# Tuning a nanobody against a Leptospira carrier domain-containing protein

The target was a carrier domain-containing protein from Leptospira.

Target sequence: MEDKVKQIMAKVFAVDISQITEAIAPGKLKAWDSIRHMKMILALEEEFGIEFEPEEIGQMLNLKLVLNILSEKV

Starting nanobody, numbered sequentially along its chain: EVQLVESGGGLVQPGGSLRLSCTASGMKYRINNMGWYRQAPGNQRELAATINVLGNINYADSVKGRFTISRDKNTVYLQMNSLKPEDTAVYYCHLSAFRLLDDLESYWGQGTQVTVSS

Co-folded model of the target and the binder:
Amino acid sequence: MEDKVKQIMAKVFAVDISQITEAIAPGKLKAWDSIRHMKMILALEEEFGIEFEPEEIGQMLNLKLVLNILSEKV
Amino acid sequence: EVQLVESGGGLVQPGGSLRLSCTASGMKYRINNMGWYRQAPGNQRELAATINVLGNINYADSVKGRFTISRDKNTVYLQMNSLKPEDTAVYYCHLSAFRLLDDLESYWGQGTQVTVSS
């Protein structure tokens, strides 16, 4: 799961996968703006066959939170 | 179809307060940005306040410190304090949302009249 999530994030943010670390977040990774955030959400939903709730979408603000929230829905 | 239900407008005295609300229904939960624009007679529609999915807020300079925007799920609120006659306008709820990847669309409410007059 984690490797696929990192692949998706790297593609959406247009960065090398090595940059997808526990340290990235909106405001720290410049590419992580609101538009790309929503593109990441849509890509994760398609890959894992799930739908995030509005409150979950706004909380997925780092790799750990993305993985934790995703793991509760798969 | 996206539907926007607006409420909270009206007539108030200068220095008064109003609270606008707007609830989005029938939409996917892929909202990027929500807020209000306003239009006074004879003027262009202008941004008043918006809040995006990351919690970033944008206010027009003319309302900073007097208006407060907040969001709860698919409902956005605009608390308008210290109202002035120049705030008189129709306030339109607006949202932008992704329907598909790379397909950002705008949706508008019917508008709510706010009148500030003594």
């Amino acid at each position: 799961m984690e490797d696929k999530v990192k692949q998706i994030m790297a593609k959406v943010f247009a960065v090398d996968i090595s940059q997808i670390t526990e340290a990235i977040a909106p405001g720290k990774l410049k590419a992580w703006d609101s538009i790309r955030h929503m593109k990441m959400i849509l890509a994760l939903e398609e890959e894992f066959g799930i739908e995030f709730e509005p409150e979950e979408i706004g909380q997925m603000l780092n790799l750990k939170l993305v993985l934790n929230i995703l793991s509760e829905k798969v | 179809e996206v539907q926007l239900v607006e409420s909270g407008g009206g007539l108030v005295q200068p220095g008064g307060s109003l609270r606008l609300s707007c609830t989005a229904s029938g939409m996917k939960y892929r909202i990027n940005n929500m807020g209000w624009y306003r239009q006074a007679p004879g003027n262009q529609r202008e941004l008043a306040a918006t809040i995006n999915v990351l919690g970033n807020i944008n206010y027009a300079d003319s309302v900073k410190g007097r208006f407060t925007i907040s969001r709860d799920k698919n409902t956005v609120y605009l608390q308008m304090n210290s109202l002035k006659p120049e705030d008189t306008a129709v306030y339109y709820c607006h949202l932008s949302a992704f329907r598909l990847l790379d397909d950002l669309e705008s949706y508008w409410g019917q508008g709510t009249q706010v009148t500030v007059s003594s």

Every structure and every effect on binding described here came from computer prediction, and none was measured.

## Design 1: Tyr29Phe/Ile31Gln/Asn52Arg

For the Tyr29Phe/Ile31Gln/Asn52Arg variant, the predicted binding affinity declined. In the starting nanobody, CDR1 residues Tyr29 and Ile31 only grazed the target's Pro54 and Met38, respectively, while Asn52 in CDR2 rested against target Ser34. The variant could not be placed reliably on the target. A long arginine may have crowded Ser34, but no single mutation could be blamed.

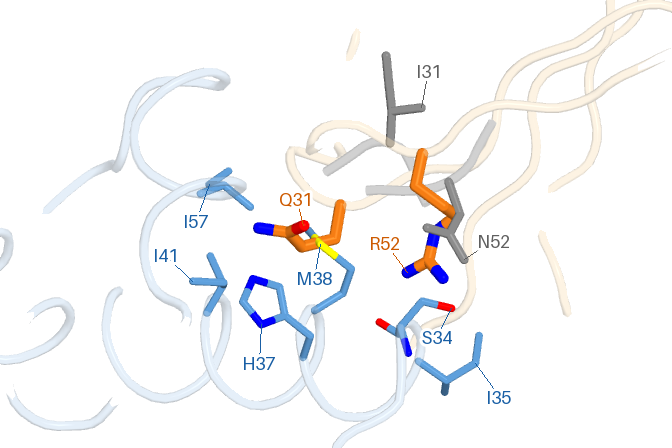
Asn52Arg and Ile31Gln laid onto the starting pose near target Ser34, His37 and Met38, with old side chains in gray, new ones in orange and target residues in blue. Throughout, dashed lines are the polar contacts of just the one model drawn; some don't hold up in repeat predictions, and the text doesn't count them.

## Design 2: Leu101Ile

Leu101Ile likely favored complex formation. This CDR3 leucine had touched only the target's Leu42, whereas isoleucine also reached Lys39 and Ala43. Branching closer to the backbone seemed to suit that stretch of helix, even though the binder's Arg30 lost contact with target Met38. This became the best design so far.

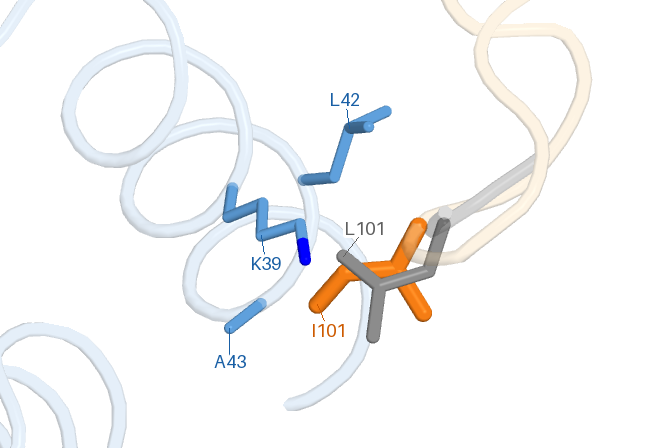
Leu101Ile beside target Lys39, Leu42 and Ala43.

## Design 3: Asn32Val

What Asn32Val produced was tighter predicted binding. In CDR1, Asn32 had hydrogen-bonded to the target's Ser34. Valine gave up that bond but lay against Ser34, Ile35 and Met38, suggesting that nonpolar packing was worth more here. The binder's Leu104 also met target Ile35, while Ile101 slipped off target Ala43. The mutation was carried forward.

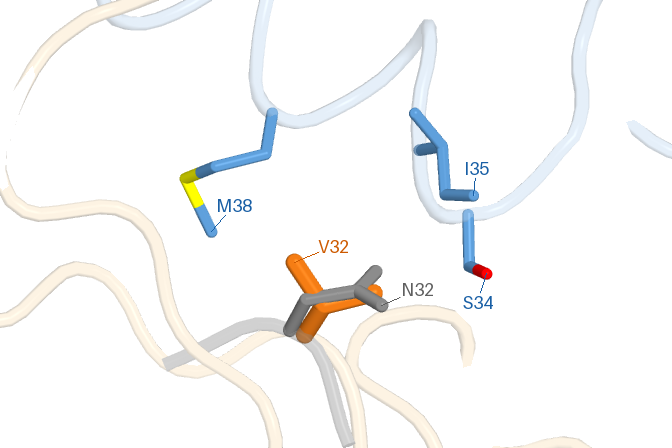
Asn32Val with target Ser34, Ile35 and Met38.

## Design 4: Phe98Lys

For the Phe98Lys variant, the predicted affinity fell sharply. Phe98 in CDR3 had covered the target's Ile35, Met38, Lys39 and Leu42, and with lysine no dependable complex emerged. Removing a broad ring from this greasy patch while putting a positive charge near Lys39 was a plausible cause. Phenylalanine stayed.

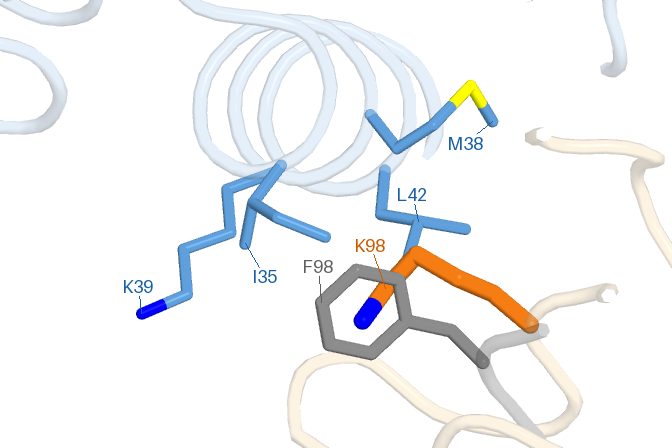
Phe98Lys facing target Ile35, Met38, Lys39 and Leu42.

## Design 5: Leu54Ser

Leu54Ser likely disfavored complex formation, and by a wide margin. The CDR2 leucine had nestled among the target's Pro26, Asp33, Ser34 and His37, where loop meets helix. The serine variant had no trustworthy binding position, probably because such a small, polar side chain could not fill that space. Leucine was retained.

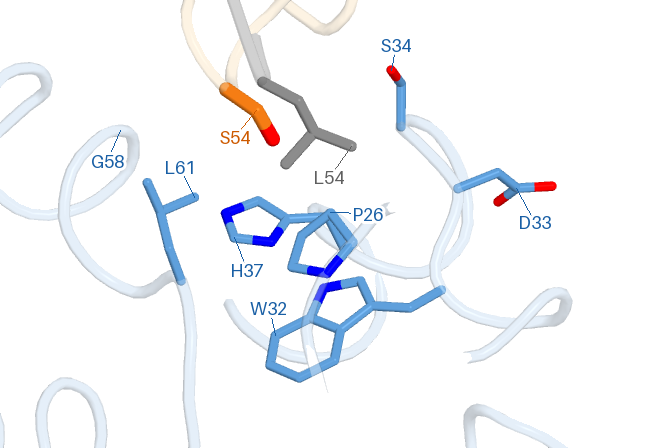
Leu54Ser among target Pro26, Asp33, Ser34 and His37.

## Design 6: Val32Ala/Phe98Leu/Asp102Glu

Val32Ala/Phe98Leu/Asp102Glu gave weaker predicted binding than the best design so far. Ala32 kept the target's Ser34 but lost Ile35 and Met38, and Leu98 also fell short of Ile35. In CDR3, Glu102 preserved the aspartate's salt bridge to target Lys39.

The binder's Asn33 gained a hydrogen bond to target Ser34, but Ile101 left target Leu42. Thinner hydrophobic coverage probably explained the decline, and the set was dropped.

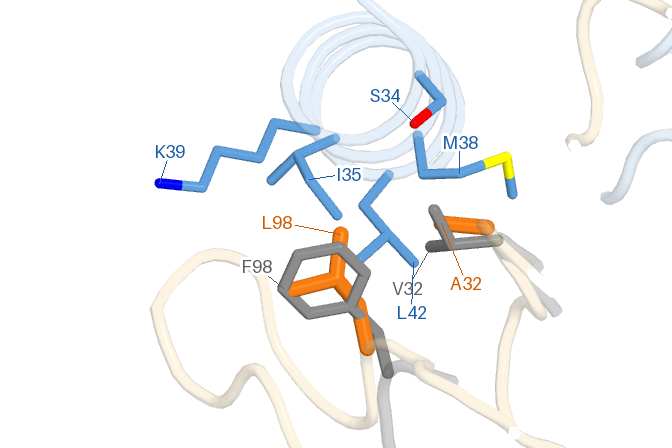
Phe98Leu and Val32Ala against target Ser34, Ile35, Met38, Lys39 and Leu42.

## Design 7: Val32Ala/Asn52Ser/Leu100Ile

For the Val32Ala/Asn52Ser/Leu100Ile variant, the computed affinity declined. Ala32 merely skimmed the target residues that valine had covered, and Ser52 loosened its hold on target Ser34. Ile100, replacing a CDR3 leucine with no persistent contact, just brushed target Leu42. Although Ile101 regained target Ala43, the smaller side chains together may have left too loose a fit. None was kept.

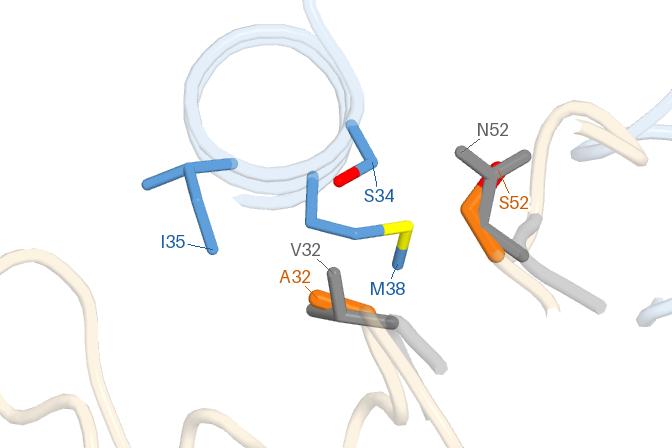
Val32Ala and Asn52Ser near target Ser34, Ile35 and Met38.

## Design 8: Leu100Thr

Leu100Thr likely favored complex formation. Neither leucine nor threonine made lasting contact with the target, so the contacts offered no direct explanation. Next door, Ile101 recovered target Ala43, while Asp102 lost its salt bridge to target Lys39. The mutation may have subtly reshaped CDR3, and the bridge appeared dispensable. This became the best design so far.

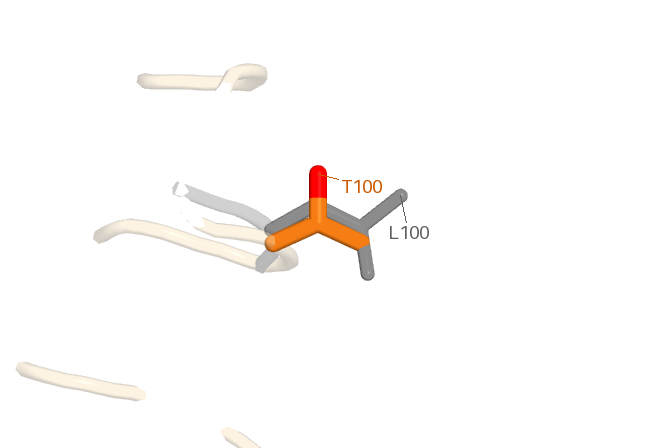
Leu100Thr, with no target residue close enough to be drawn.

## Design 9: Asn52Asp

What Asn52Asp produced was essentially unaltered binding in the prediction. Aspartate, nearly the same shape as asparagine, sat against the target's Ser34 just as before. The binder's Arg30 picked up target Ile57 to no clear benefit. The charge seemed tolerated, but Asn52 remained in the best design so far.

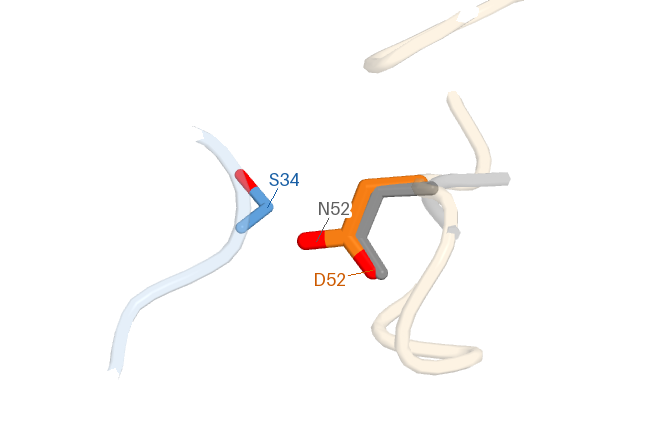
Asn52Asp next to target Ser34.

## Design 10: Leu104Thr

For the Leu104Thr variant, the predicted affinity dropped steeply. Leu104 in CDR3 had leaned on the target's Ile35, which the shorter, more polar threonine hardly reached. The penalty was large for that contact alone, so leucine may also have supported the loop's shape. It was left in place.

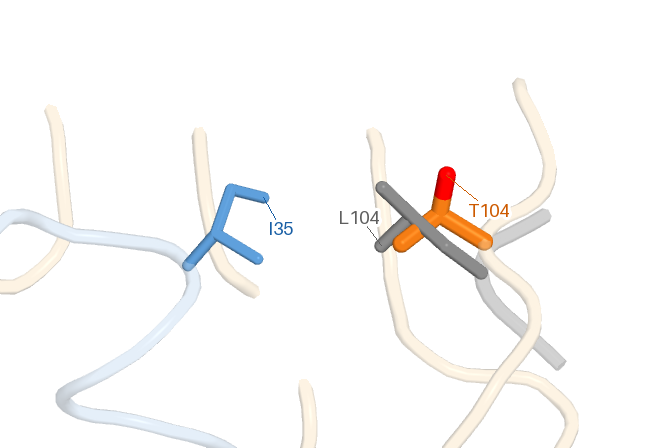
Leu104Thr beside target Ile35.

## Design 11: Val53Tyr

Val53Tyr likely disfavored complex formation. Val53 in CDR2 had touched the target's Ser34, His37 and Met38. Tyrosine kept His37 and Met38, extended to Ile57 and Gly58, and hydrogen-bonded to the Gly58 backbone, while its own backbone bonded to Ser34.

Elsewhere, the binder's Arg30 gained target Ile57 and a bond to the target's Phe52 backbone, and Asn52 bonded to target Ser34. Leu104, however, lost target Ile35. That loss may have mattered, but the contacts did not clearly explain the decline. The mutation was set aside.

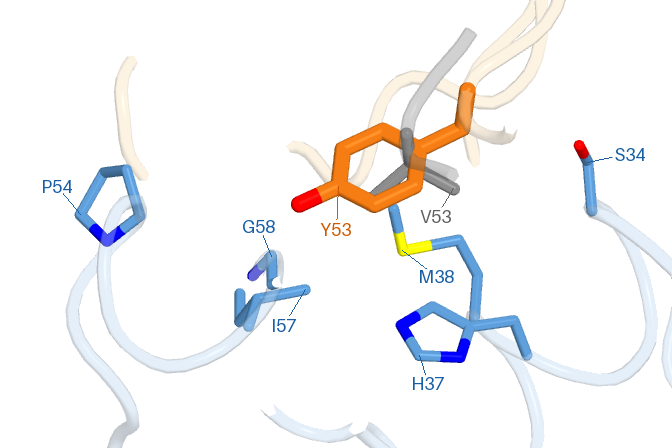
Val53Tyr with target Ser34, His37, Met38, Ile57 and Gly58.

## Design 12: Arg30Tyr

With Arg30Tyr came weaker predicted binding. In the best design so far, this CDR1 arginine lay against the target's Leu42. Tyrosine spread across Met38, Ile41, Leu42 and Glu45 and hydrogen-bonded to Glu45, while the binder's Lys28 bonded to the target's Phe52 backbone.

Meanwhile, Ile101 lost target Ala43 and Leu104 lost target Ile35. Gains in CDR1 may have come at the expense of CDR3, and the variant was not adopted.

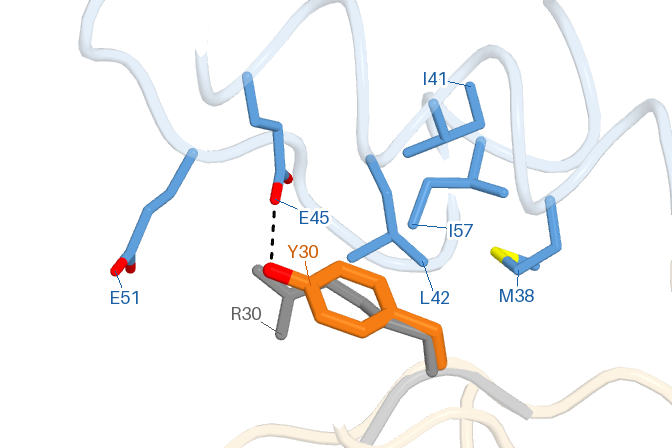
Arg30Tyr along target Met38, Ile41, Leu42 and Glu45.

## Design 13: Val32Ser

For the Val32Ser variant, the modelled affinity declined. Serine made only glancing contact with the target's Ser34, Ile35 and Met38, all of which valine had packed against. Together with the asparagine and alanine results, this suggested a need for a nonpolar side chain large enough to cover Ile35 and Met38. Valine stayed.

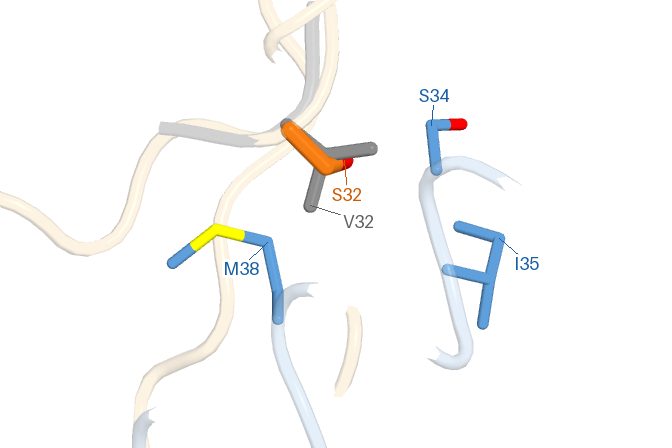
Val32Ser near target Ser34, Ile35 and Met38.

## Design 14: Arg30Tyr/Asn52Asp/Val53Tyr

Arg30Tyr/Asn52Asp/Val53Tyr likely favored complex formation, although individually these mutations had been neutral or unfavorable in prediction. Tyr30 extended beyond arginine's Leu42 contact to the target's Ile41 and Glu45, hydrogen-bonding to the latter. Asp52 added a hydrogen bond to target Ser34. Tyr53 again reached target Ile57 and Gly58, with bonds to Ser34 and the Gly58 backbone.

The binder's Lys28 formed a salt bridge with target Glu45 and bonded to the target's Phe52 backbone. Leu54 lost target His37 but bonded to Ser34 through its backbone. The mutations may have supported a shared fit that none achieved alone, and all were carried forward as the best design so far.

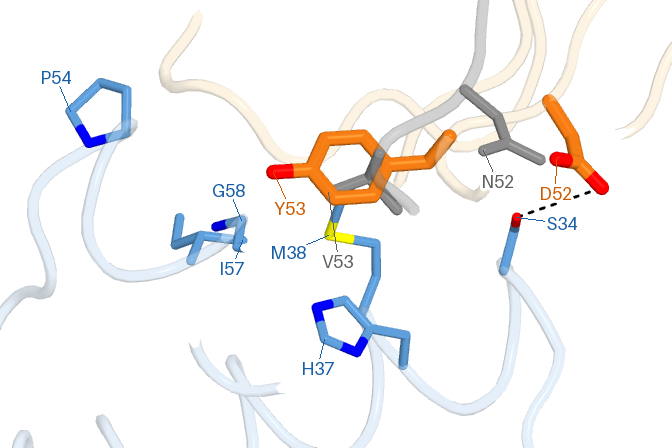
Val53Tyr and Asn52Asp with target Ser34, His37, Met38, Ile57 and Gly58.

## Design 15: Tyr29Asn/Leu54Asp/Phe98Met

What Tyr29Asn/Leu54Asp/Phe98Met produced was much weaker predicted binding, with no convincing placement on the target. Tyr29 had made no regular contact, but Leu54 had sat against the target's Pro26, Asp33 and Ser34, and Phe98 had covered the patch around Met38. Placing aspartate near target Asp33 and removing the Phe98 ring were both plausible causes, though they could not be separated. The set was discarded.

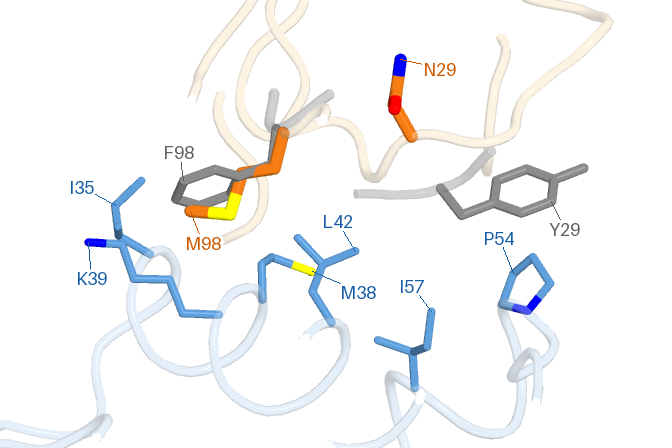
Phe98Met and Tyr29Asn with target Ile35, Met38, Lys39, Leu42, Pro54 and Ile57.

## Design 16: Ile31Lys

For the Ile31Lys variant, the expected affinity fell heavily. Isoleucine had only grazed the target's Met38, whereas lysine packed against Met38 and Ile57 and formed a salt bridge with Glu45.

The nanobody also shifted. Tyr30 traded target Leu42 for Pro54, Tyr53 made new contacts with target Ser34, and Lys28 lost its links to target Glu45 and Phe52. The new lysine may have competed for Glu45 and disturbed a better arrangement, so Ile31 stayed.

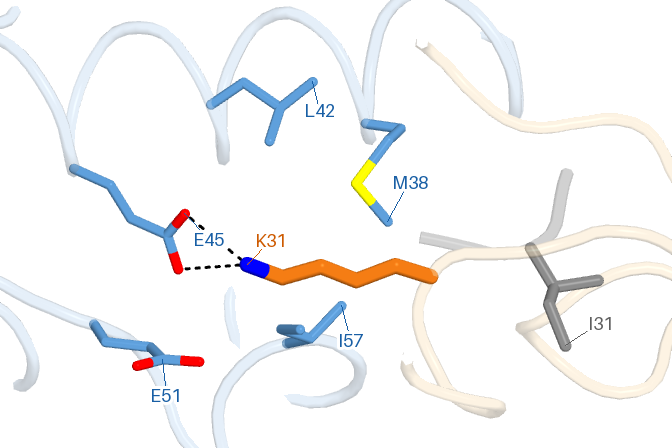
Ile31Lys near target Met38, Glu45 and Ile57.

## Design 17: Asn33Gly/Thr100Gly/Asp102Asn

Asn33Gly/Thr100Gly/Asp102Asn likely left complex formation about unaffected. Binder positions 33, in CDR1, and 102 had no sustained target contact before or after, and position 100 still just brushed target Leu42. Lys28 lost its links to target Glu45 and Phe52, and Ile101 lost target Lys39, with little apparent cost. Losing the Lys28 links was therefore unlikely to explain design 16 by itself. These mutations were not kept.

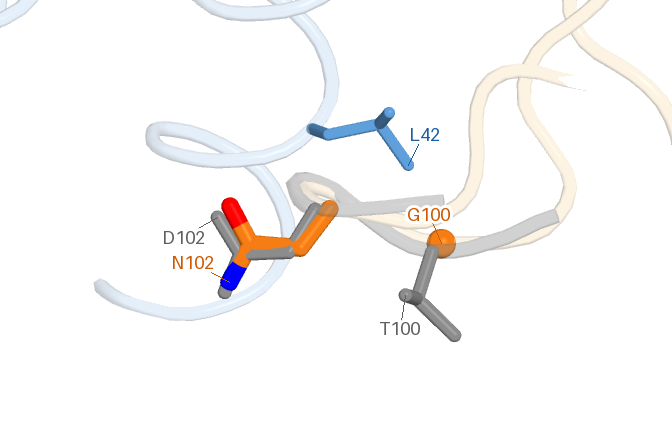
Thr100Gly and Asp102Asn, with target Leu42.

## Design 18: Asp102Asn

Asp102Asn on its own left predicted binding much the same. Neither residue engaged the target consistently. The salt bridge to target Lys39 had disappeared in design 8, so the charge presumably had little left to contribute. Aspartate was retained.

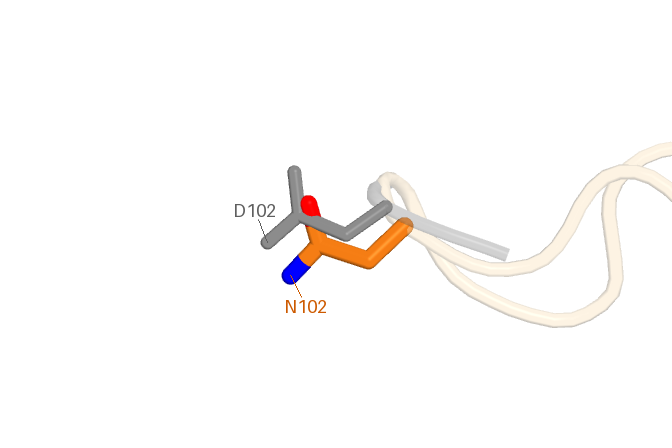
Asp102Asn, with no target residue near enough to appear.

## What this target wants from a binder

Design 14 was the best overall, carrying Arg30Tyr/Asn32Val/Asn52Asp/Val53Tyr/Leu100Thr/Leu101Ile. It had a confidently modelled interface and was predicted to bind far better than the starting nanobody.

Final sequence: EVQLVESGGGLVQPGGSLRLSCTASGMKYYIVNMGWYRQAPGNQRELAATIDYLGNINYADSVKGRFTISRDKNTVYLQMNSLKPEDTAVYYCHLSAFRTIDDLESYWGQGTQVTVSS

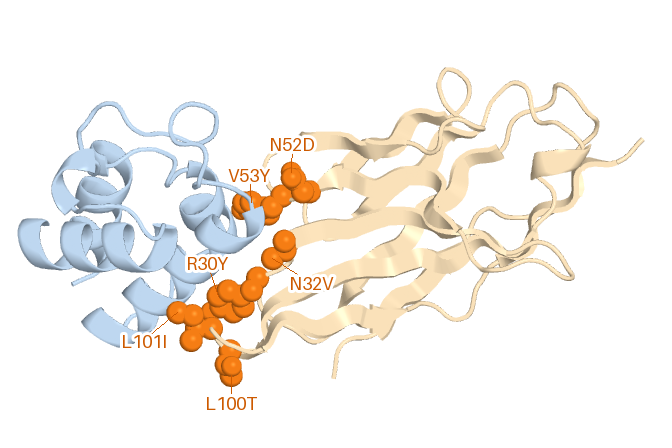
The final complex, with the target in pale blue, the binder in pale orange and side chains that differ from the start as orange spheres.

The predictions favored hydrophobic coverage of the helical face bearing the target's Ile35, Met38 and Leu42. On the binder, that meant a branched nonpolar Val32, an aromatic Phe98 and Ile101 reaching toward target Ala43. They also favored leucine at binder position 54, against target Pro26 and Asp33, and at 104, near target Ile35.

Around that core, they favored Tyr30, Asp52 and Tyr53 as a set, supplying ring packing and hydrogen bonds to the target's Glu45, Ser34 and Gly58 backbone. Threonine was preferred to leucine at binder position 100, while the charge at 102 mattered little.

The changes to avoid, according to the predictions, were small or polar residues at binder position 32, serine at 54, threonine at 104, lysine at 31 or 98, and either new tyrosine alone. Extra contacts helped only when the rest of the modelled interface could accommodate them.